Engineer: The target is a bacterial protein containing a TrfB transcriptional repressor domain, and the binder is an antibody Fv.

Target sequence: MSETVKSQKQTRVRCSDEQFLEAVFSSKTYAEVAEKTGQKVASTMARYSRTKKALAAKGVELPEMERKKPNRTVDNVANMAAIVERLKAYHSNT

Starting binder: VH: QVQLQESGPGLVKPSQTLSLTCTVSAYSSSFFSEWNWIRQHPGKGLEWIGYILYSGYAKYNPSLKSRVTISRDTSKNQFSLKLSSVTAADTAVYYCARLDQFISSLSWGQGTTLTVSS VL: DIQMTQSPSSLSASVGDRVTITCRASQNVRKYLAWYQQKPGKVPKPLIYSASNLQSGVPSRFSGSGSGTDFTLTISSLQPEDVATYFCHQDYSDDWTFGAGTKLELK

Which site are we looking at?

Analyst: A mostly helical target surface spanning E18 to K36, plus E66 in a loop. Numbering runs sequentially along each chain. Every structure and outcome here is a computed prediction, and none comes from an assay. The starting binder has no reliably placed pose.

Engineer: What does heavy-chain F32Y do, in CDR-H1?

Analyst: The calculation disfavors it. The ring gains a hydroxyl, but the pose stays uncertain, so contacts cannot say why.

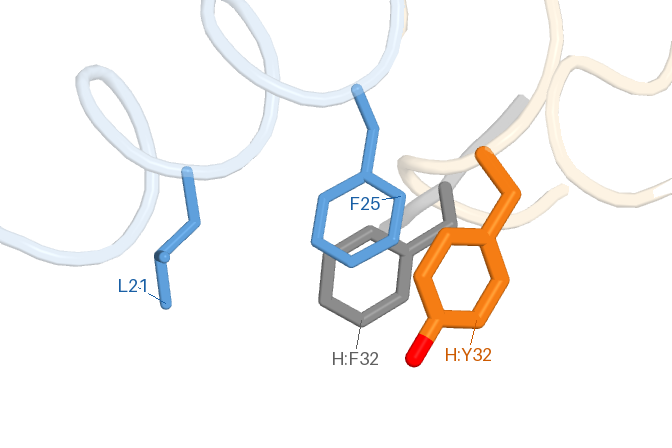
Heavy-chain F32Y with target L21 and F25; close-ups show old side chains gray, new ones orange and target residues blue. In every panel, a dashed line is a polar contact in that particular model; the text follows the consensus of the predictions, so the two can differ.

Engineer: And heavy-chain L53V in CDR-H2, with light-chain R30I in CDR-L1?

Analyst: That pair is disfavored. It shortens a hydrophobic side chain and removes a positive charge, without settling the binder anywhere.

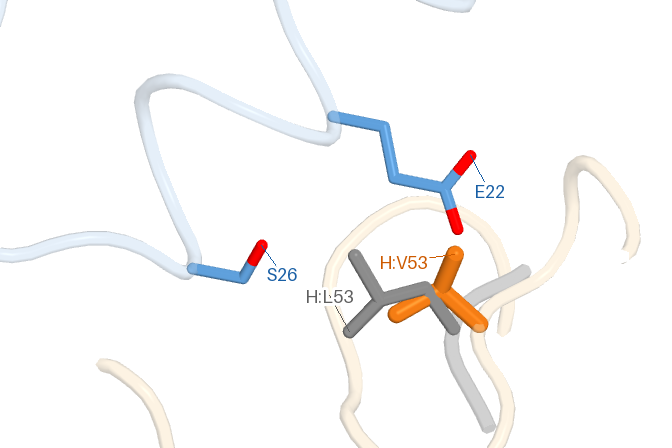
Heavy-chain L53V with target E22 and S26, the old binder overlaid on the new pose.

Engineer: How about heavy-chain F31N and Y54K, with light-chain R30H and Y32W?

Analyst: This variant is disfavored too. Two heavy-chain rings become polar side chains and CDR-L1 gets bulkier rings, but no dependable interface emerges.

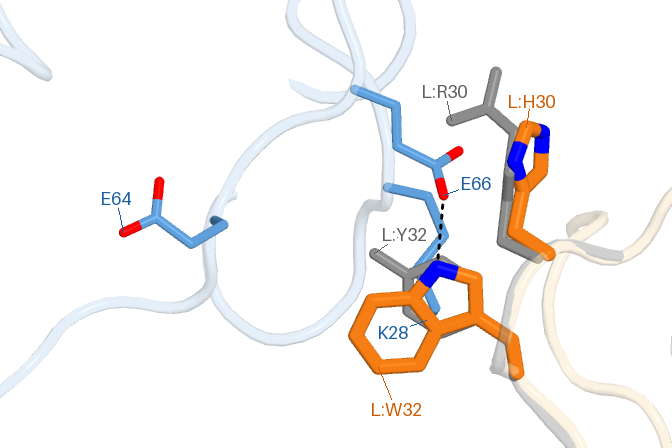
Light-chain R30H and Y32W with target K28, E64 and E66, the old binder overlaid on the new pose.

Engineer: Suppose we combine heavy-chain F32Y, S33L, L53V and Y57S?

Analyst: The calculation disfavors these CDR-H1 and CDR-H2 mutations. With placement still unresolved, none can be singled out.

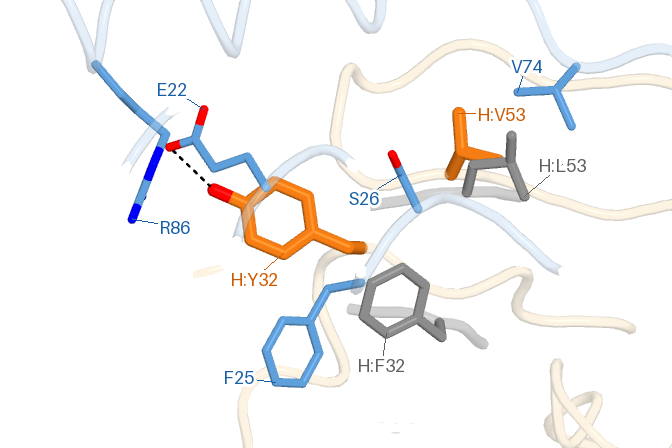
Heavy-chain F32Y and L53V with target E22, F25, S26, V74 and R86, the old binder overlaid on the new pose.

Engineer: What about heavy-chain F31Y, E34R, Y57E and F102L?

Analyst: They are disfavored together. All three heavy-chain loops change, with one charge reversed and another added, and docking remains ambiguous.

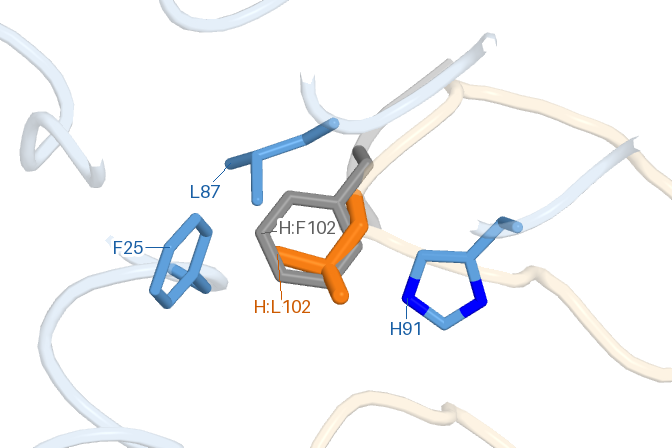
Heavy-chain F102L with target F25, L87 and H91, the old binder overlaid on the new pose.

Engineer: And heavy-chain S33T alone?

Analyst: It is disfavored. CDR-H1 gains just a methyl group, and there are no trustworthy contacts to explain the result.

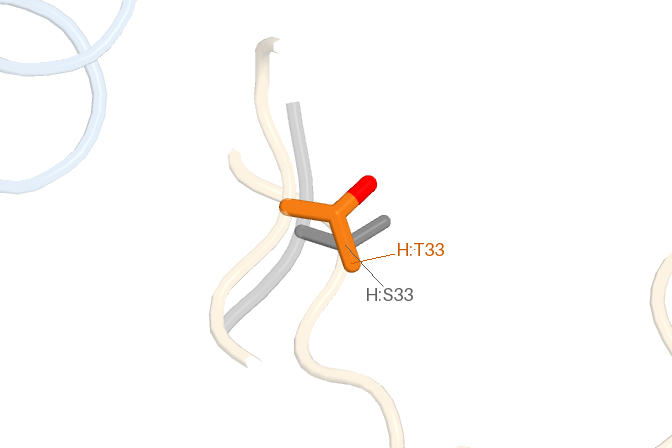
Heavy-chain S33T, with no target residue close enough to draw.

Engineer: How does heavy-chain Q101S, in CDR-H3, fare with light-chain R30I?

Analyst: The calculation is about neutral. Shortening the polar side chain and removing the charge leaves the pose undefined, so the start remains the parent sequence.

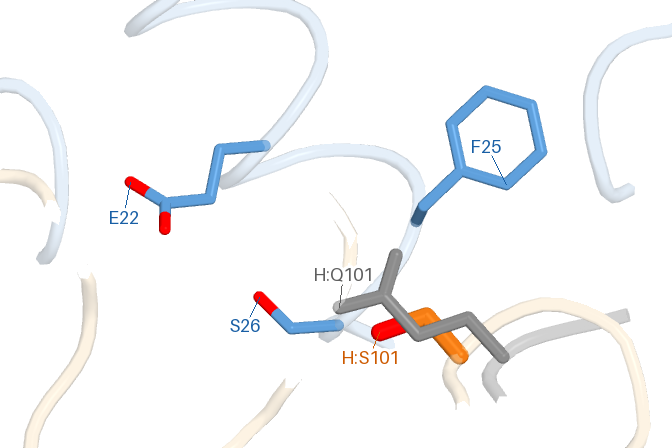
Heavy-chain Q101S with target E22, F25 and S26.

Engineer: What happens with heavy-chain Y57F and, in CDR-L3, light-chain D91N?

Analyst: The pair is favored and becomes the parent sequence. A credible pose appears: heavy-chain F57 lies against target E35 and K36, while the backbone of light-chain N91 hydrogen-bonds to target K28. The ring may suit those side chains' aliphatic stems, and losing a negative charge may help near an acidic surface, but neither mutation is isolated.

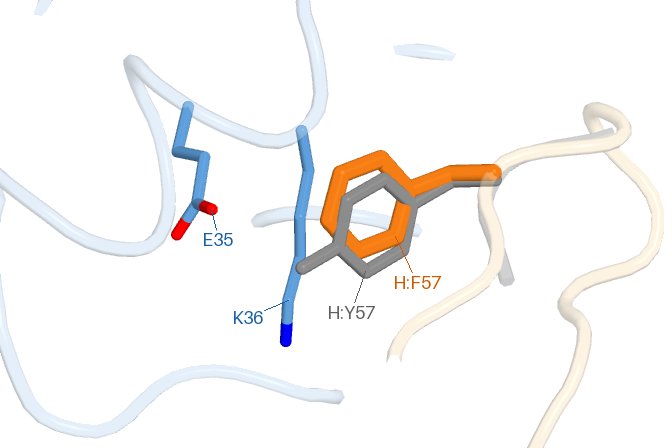
Heavy-chain Y57F with target E35 and K36.

Engineer: From there, heavy-chain F32K and Y54N?

Analyst: The calculation disfavors them. In the parent sequence, heavy-chain F32 rests on target F25, and the backbone of heavy-chain Y54 hydrogen-bonds to target E22. The variant loses its clear pose. Lysine is plausibly a poor partner for a phenyl ring, though either mutation could be responsible.

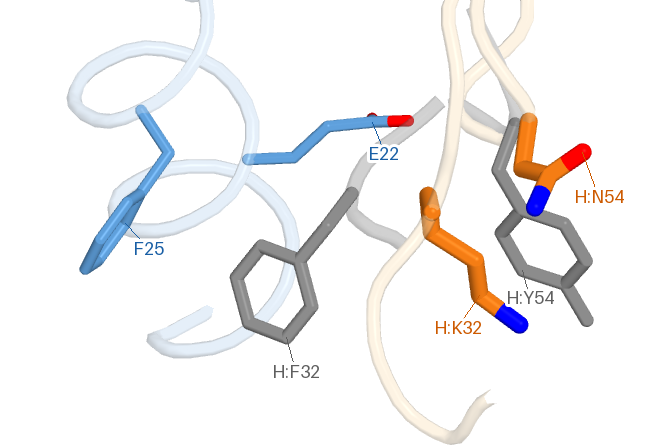
Heavy-chain F32K and Y54N with target E22 and F25, the variant overlaid on the earlier pose.

Engineer: What of heavy-chain S29I, F31I and Q101N, with light-chain W96H?

Analyst: This set is favored, and all four carry forward. The pose shifts. Heavy-chain I31 touches target E18 and E22, where phenylalanine reached only E18, and heavy-chain N101 keeps glutamine's contacts with target F25 and S26. Heavy-chain 29 and light-chain 96 make no lasting contact before or after. The branched isoleucine at 31 may fit the helix better, but the credit belongs to the group.

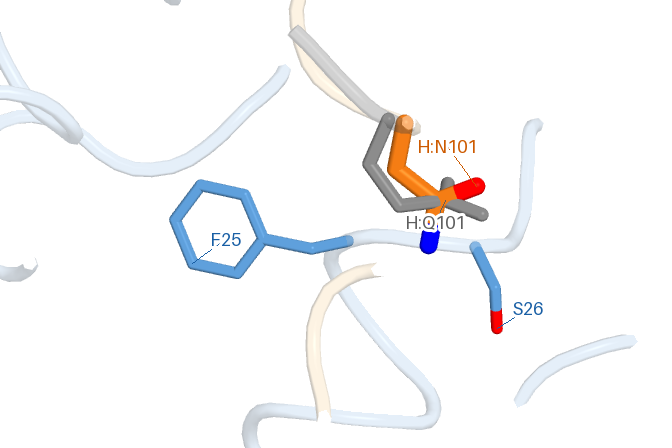
Heavy-chain Q101N with target F25 and S26, the old binder overlaid on the new pose.

Engineer: And heavy-chain S30Y, in CDR-H1?

Analyst: The calculation favors it, making this the parent sequence. Serine only grazes target E22, whereas tyrosine lies against target E18 and hydrogen-bonds to it. A long ring tipped with a hydroxyl can both cover a glutamate's stem and reach its carboxylate, which probably explains the gain.

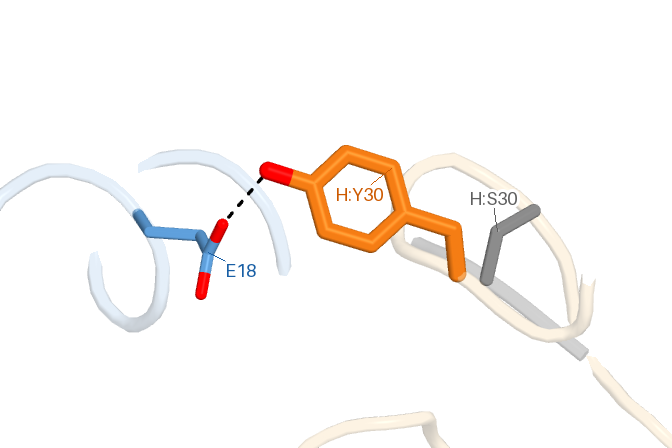
Heavy-chain S30Y with target E18.

Engineer: What about heavy-chain Y30S, N101H and F102L, with light-chain D95S?

Analyst: That combination is disfavored. Heavy-chain S30 gives up target E18, and heavy-chain L102 loses phenylalanine's contact with target F25. Heavy-chain H101 still meets target F25 and S26, while light-chain 95 stays uninvolved. A new salt bridge from heavy-chain K59 to target E35 apparently cannot make up for the losses.

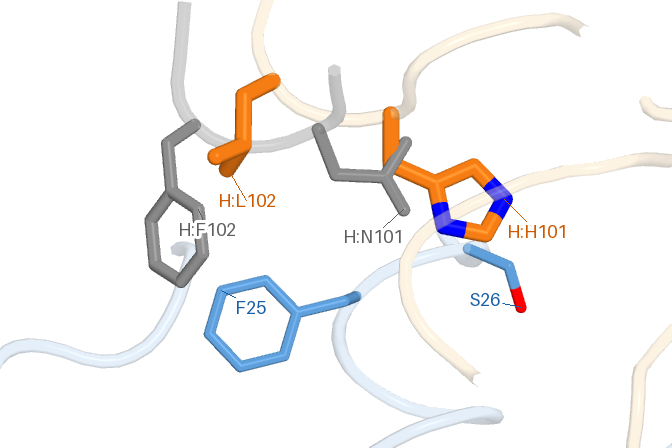
Heavy-chain N101H and F102L with target F25 and S26.

Engineer: How do heavy-chain F32S and F57P fare?

Analyst: They are strongly disfavored. Heavy-chain S32 no longer holds target F25, and heavy-chain P57 keeps target K36 but loses E35. Proline may also constrain CDR-H2. Heavy-chain E34, S55 and K59 gain contacts with target S26, Q19 and E35 respectively, yet these seem poor substitutes for the rings.

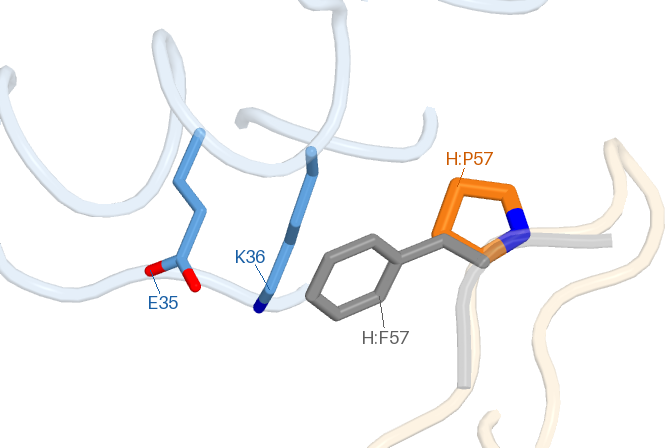
Heavy-chain F57P with target E35 and K36.

Engineer: And heavy-chain N101Q with F102L?

Analyst: The calculation disfavors this CDR-H3 pair. The pose moves, and heavy-chain Q101 retains target S26 but lets go of F25. Heavy-chain L102 does touch target F25 here, so the cost may lie in leucine's poorer fit against a ring, the longer amide, or both.

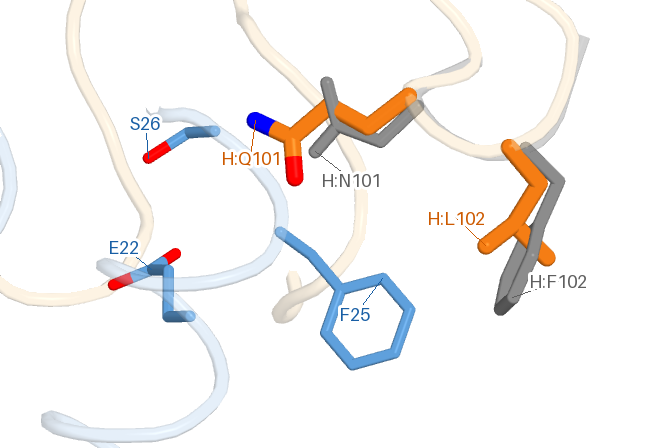
Heavy-chain N101Q and F102L with target E22, F25 and S26, the old binder overlaid on the new pose.

Engineer: What does heavy-chain F57M do alone?

Analyst: It is heavily disfavored. Methionine keeps target K36 but loses E35, as proline does. Hydrophobicity alone seems insufficient: a broad, flat ring probably spans both residues better than a flexible chain.

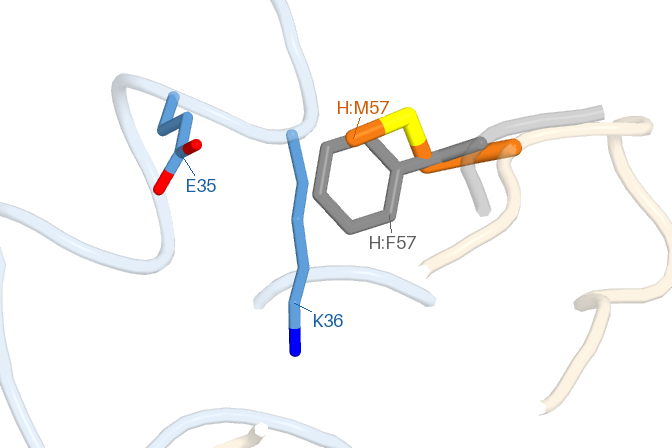
Heavy-chain F57M with target E35 and K36.

Engineer: How about heavy-chain Y51Q and Y54H, both in CDR-H2?

Analyst: The calculation disfavors them by a wide margin. In the parent sequence, heavy-chain Y51 hydrogen-bonds to target K36, and the backbone at heavy-chain 54 bonds to target E22. The variant cannot be placed reliably. Both replacements can form hydrogen bonds, so tyrosine's reach or shape may be what is missing.

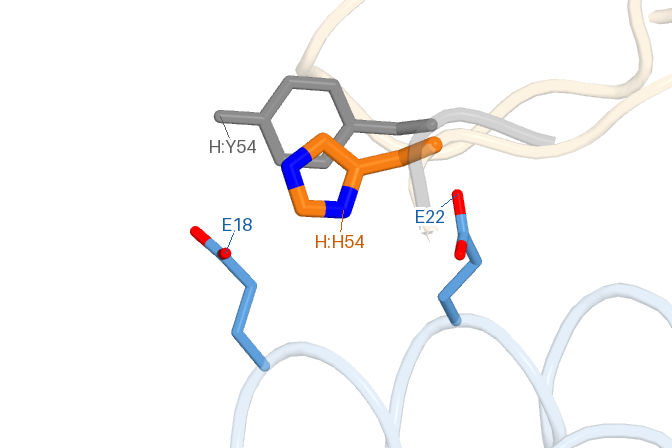
Heavy-chain Y54H with target E18 and E22, the variant overlaid on the earlier pose.

Engineer: Suppose we take heavy-chain Y30S and N101G, with light-chain R30Y and D94S?

Analyst: That is sharply disfavored. The pose shifts, heavy-chain S30 loses target E18, and heavy-chain G101 leaves target S26 and only brushes F25. Light-chain Y30 trades arginine's salt bridge with target E66 for packing there and a hydrogen bond to target R67's backbone. Light-chain S94 removes a likely repulsion with target E32, but also the salt bridge to K36. Light-chain K31 and Y32 newly engage target E66, which apparently cannot offset the losses along the helices.

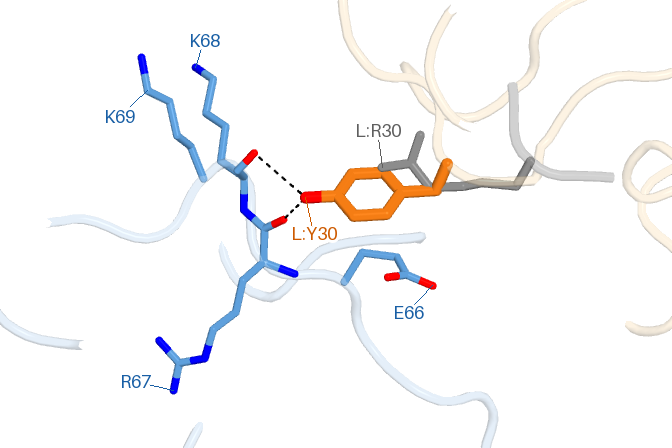
Light-chain R30Y with target E66, R67, K68 and K69.

Engineer: And heavy-chain L53P with Y54F?

Analyst: These are strongly disfavored as well. In the parent sequence, heavy-chain L53 nestles against target E22 and K36, but the variant has no convincing pose. Proline may distort the neighboring backbone that bonds to target E22, although the lost hydroxyl could also matter.

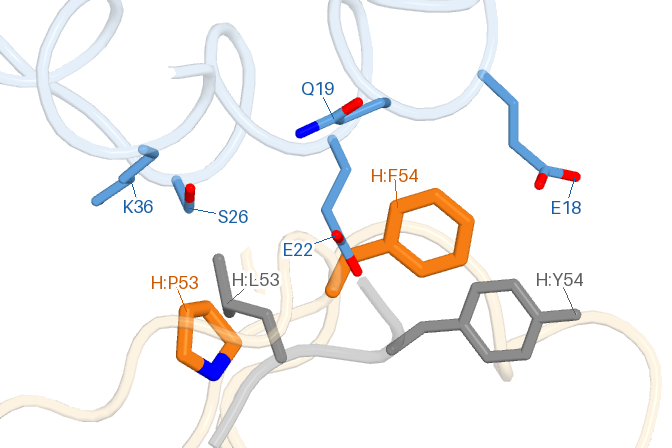
Heavy-chain L53P and Y54F with target E18, Q19, E22, S26 and K36, the variant overlaid on the earlier pose.

Engineer: Which design comes out best overall?

Analyst: The one carrying heavy-chain S29I, S30Y, F31I, Y57F and Q101N, with light-chain D91N and W96H. The calculation strongly favors it over the start, with moderate confidence in the interface.

Its sequence: VH: QVQLQESGPGLVKPSQTLSLTCTVSAYSIYIFSEWNWIRQHPGKGLEWIGYILYSGFAKYNPSLKSRVTISRDTSKNQFSLKLSSVTAADTAVYYCARLDNFISSLSWGQGTTLTVSS VL: DIQMTQSPSSLSASVGDRVTITCRASQNVRKYLAWYQQKPGKVPKPLIYSASNLQSGVPSRFSGSGSGTDFTLTISSLQPEDVATYFCHQNYSDDHTFGAGTKLELK

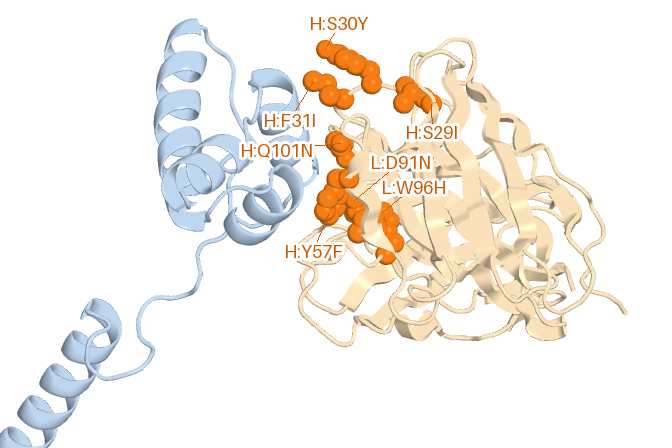
The final complex, with the target pale blue, the binder pale orange and side chains differing from the start as orange spheres.

Engineer: So what does this target want from a binder?

Analyst: The predictions favor rings laid across its helices. Single mutations give the clearest evidence, for heavy-chain Y30 at target E18 and heavy-chain F57 across target E35 and K36.

Combined mutations suggest keeping heavy-chain F32 and F102 against target F25, with the compact amide of N101 alongside. Heavy-chain I31 and L53 supply aliphatic packing at target E22, heavy-chain Y54 and S55 hydrogen-bond to it, and heavy-chain Y51 reaches target K36.

In the modelled interface, light-chain R30 and D94 pair with the opposite charges of target E66 and K36. Light-chain Y32, Y92 and the N91 backbone surround target K28, with Y92 also bonding to E66.

The predictions argue against replacing the heavy-chain contact rings with small or flexible side chains, putting proline in CDR-H2, or giving up helix packing for salt bridges elsewhere.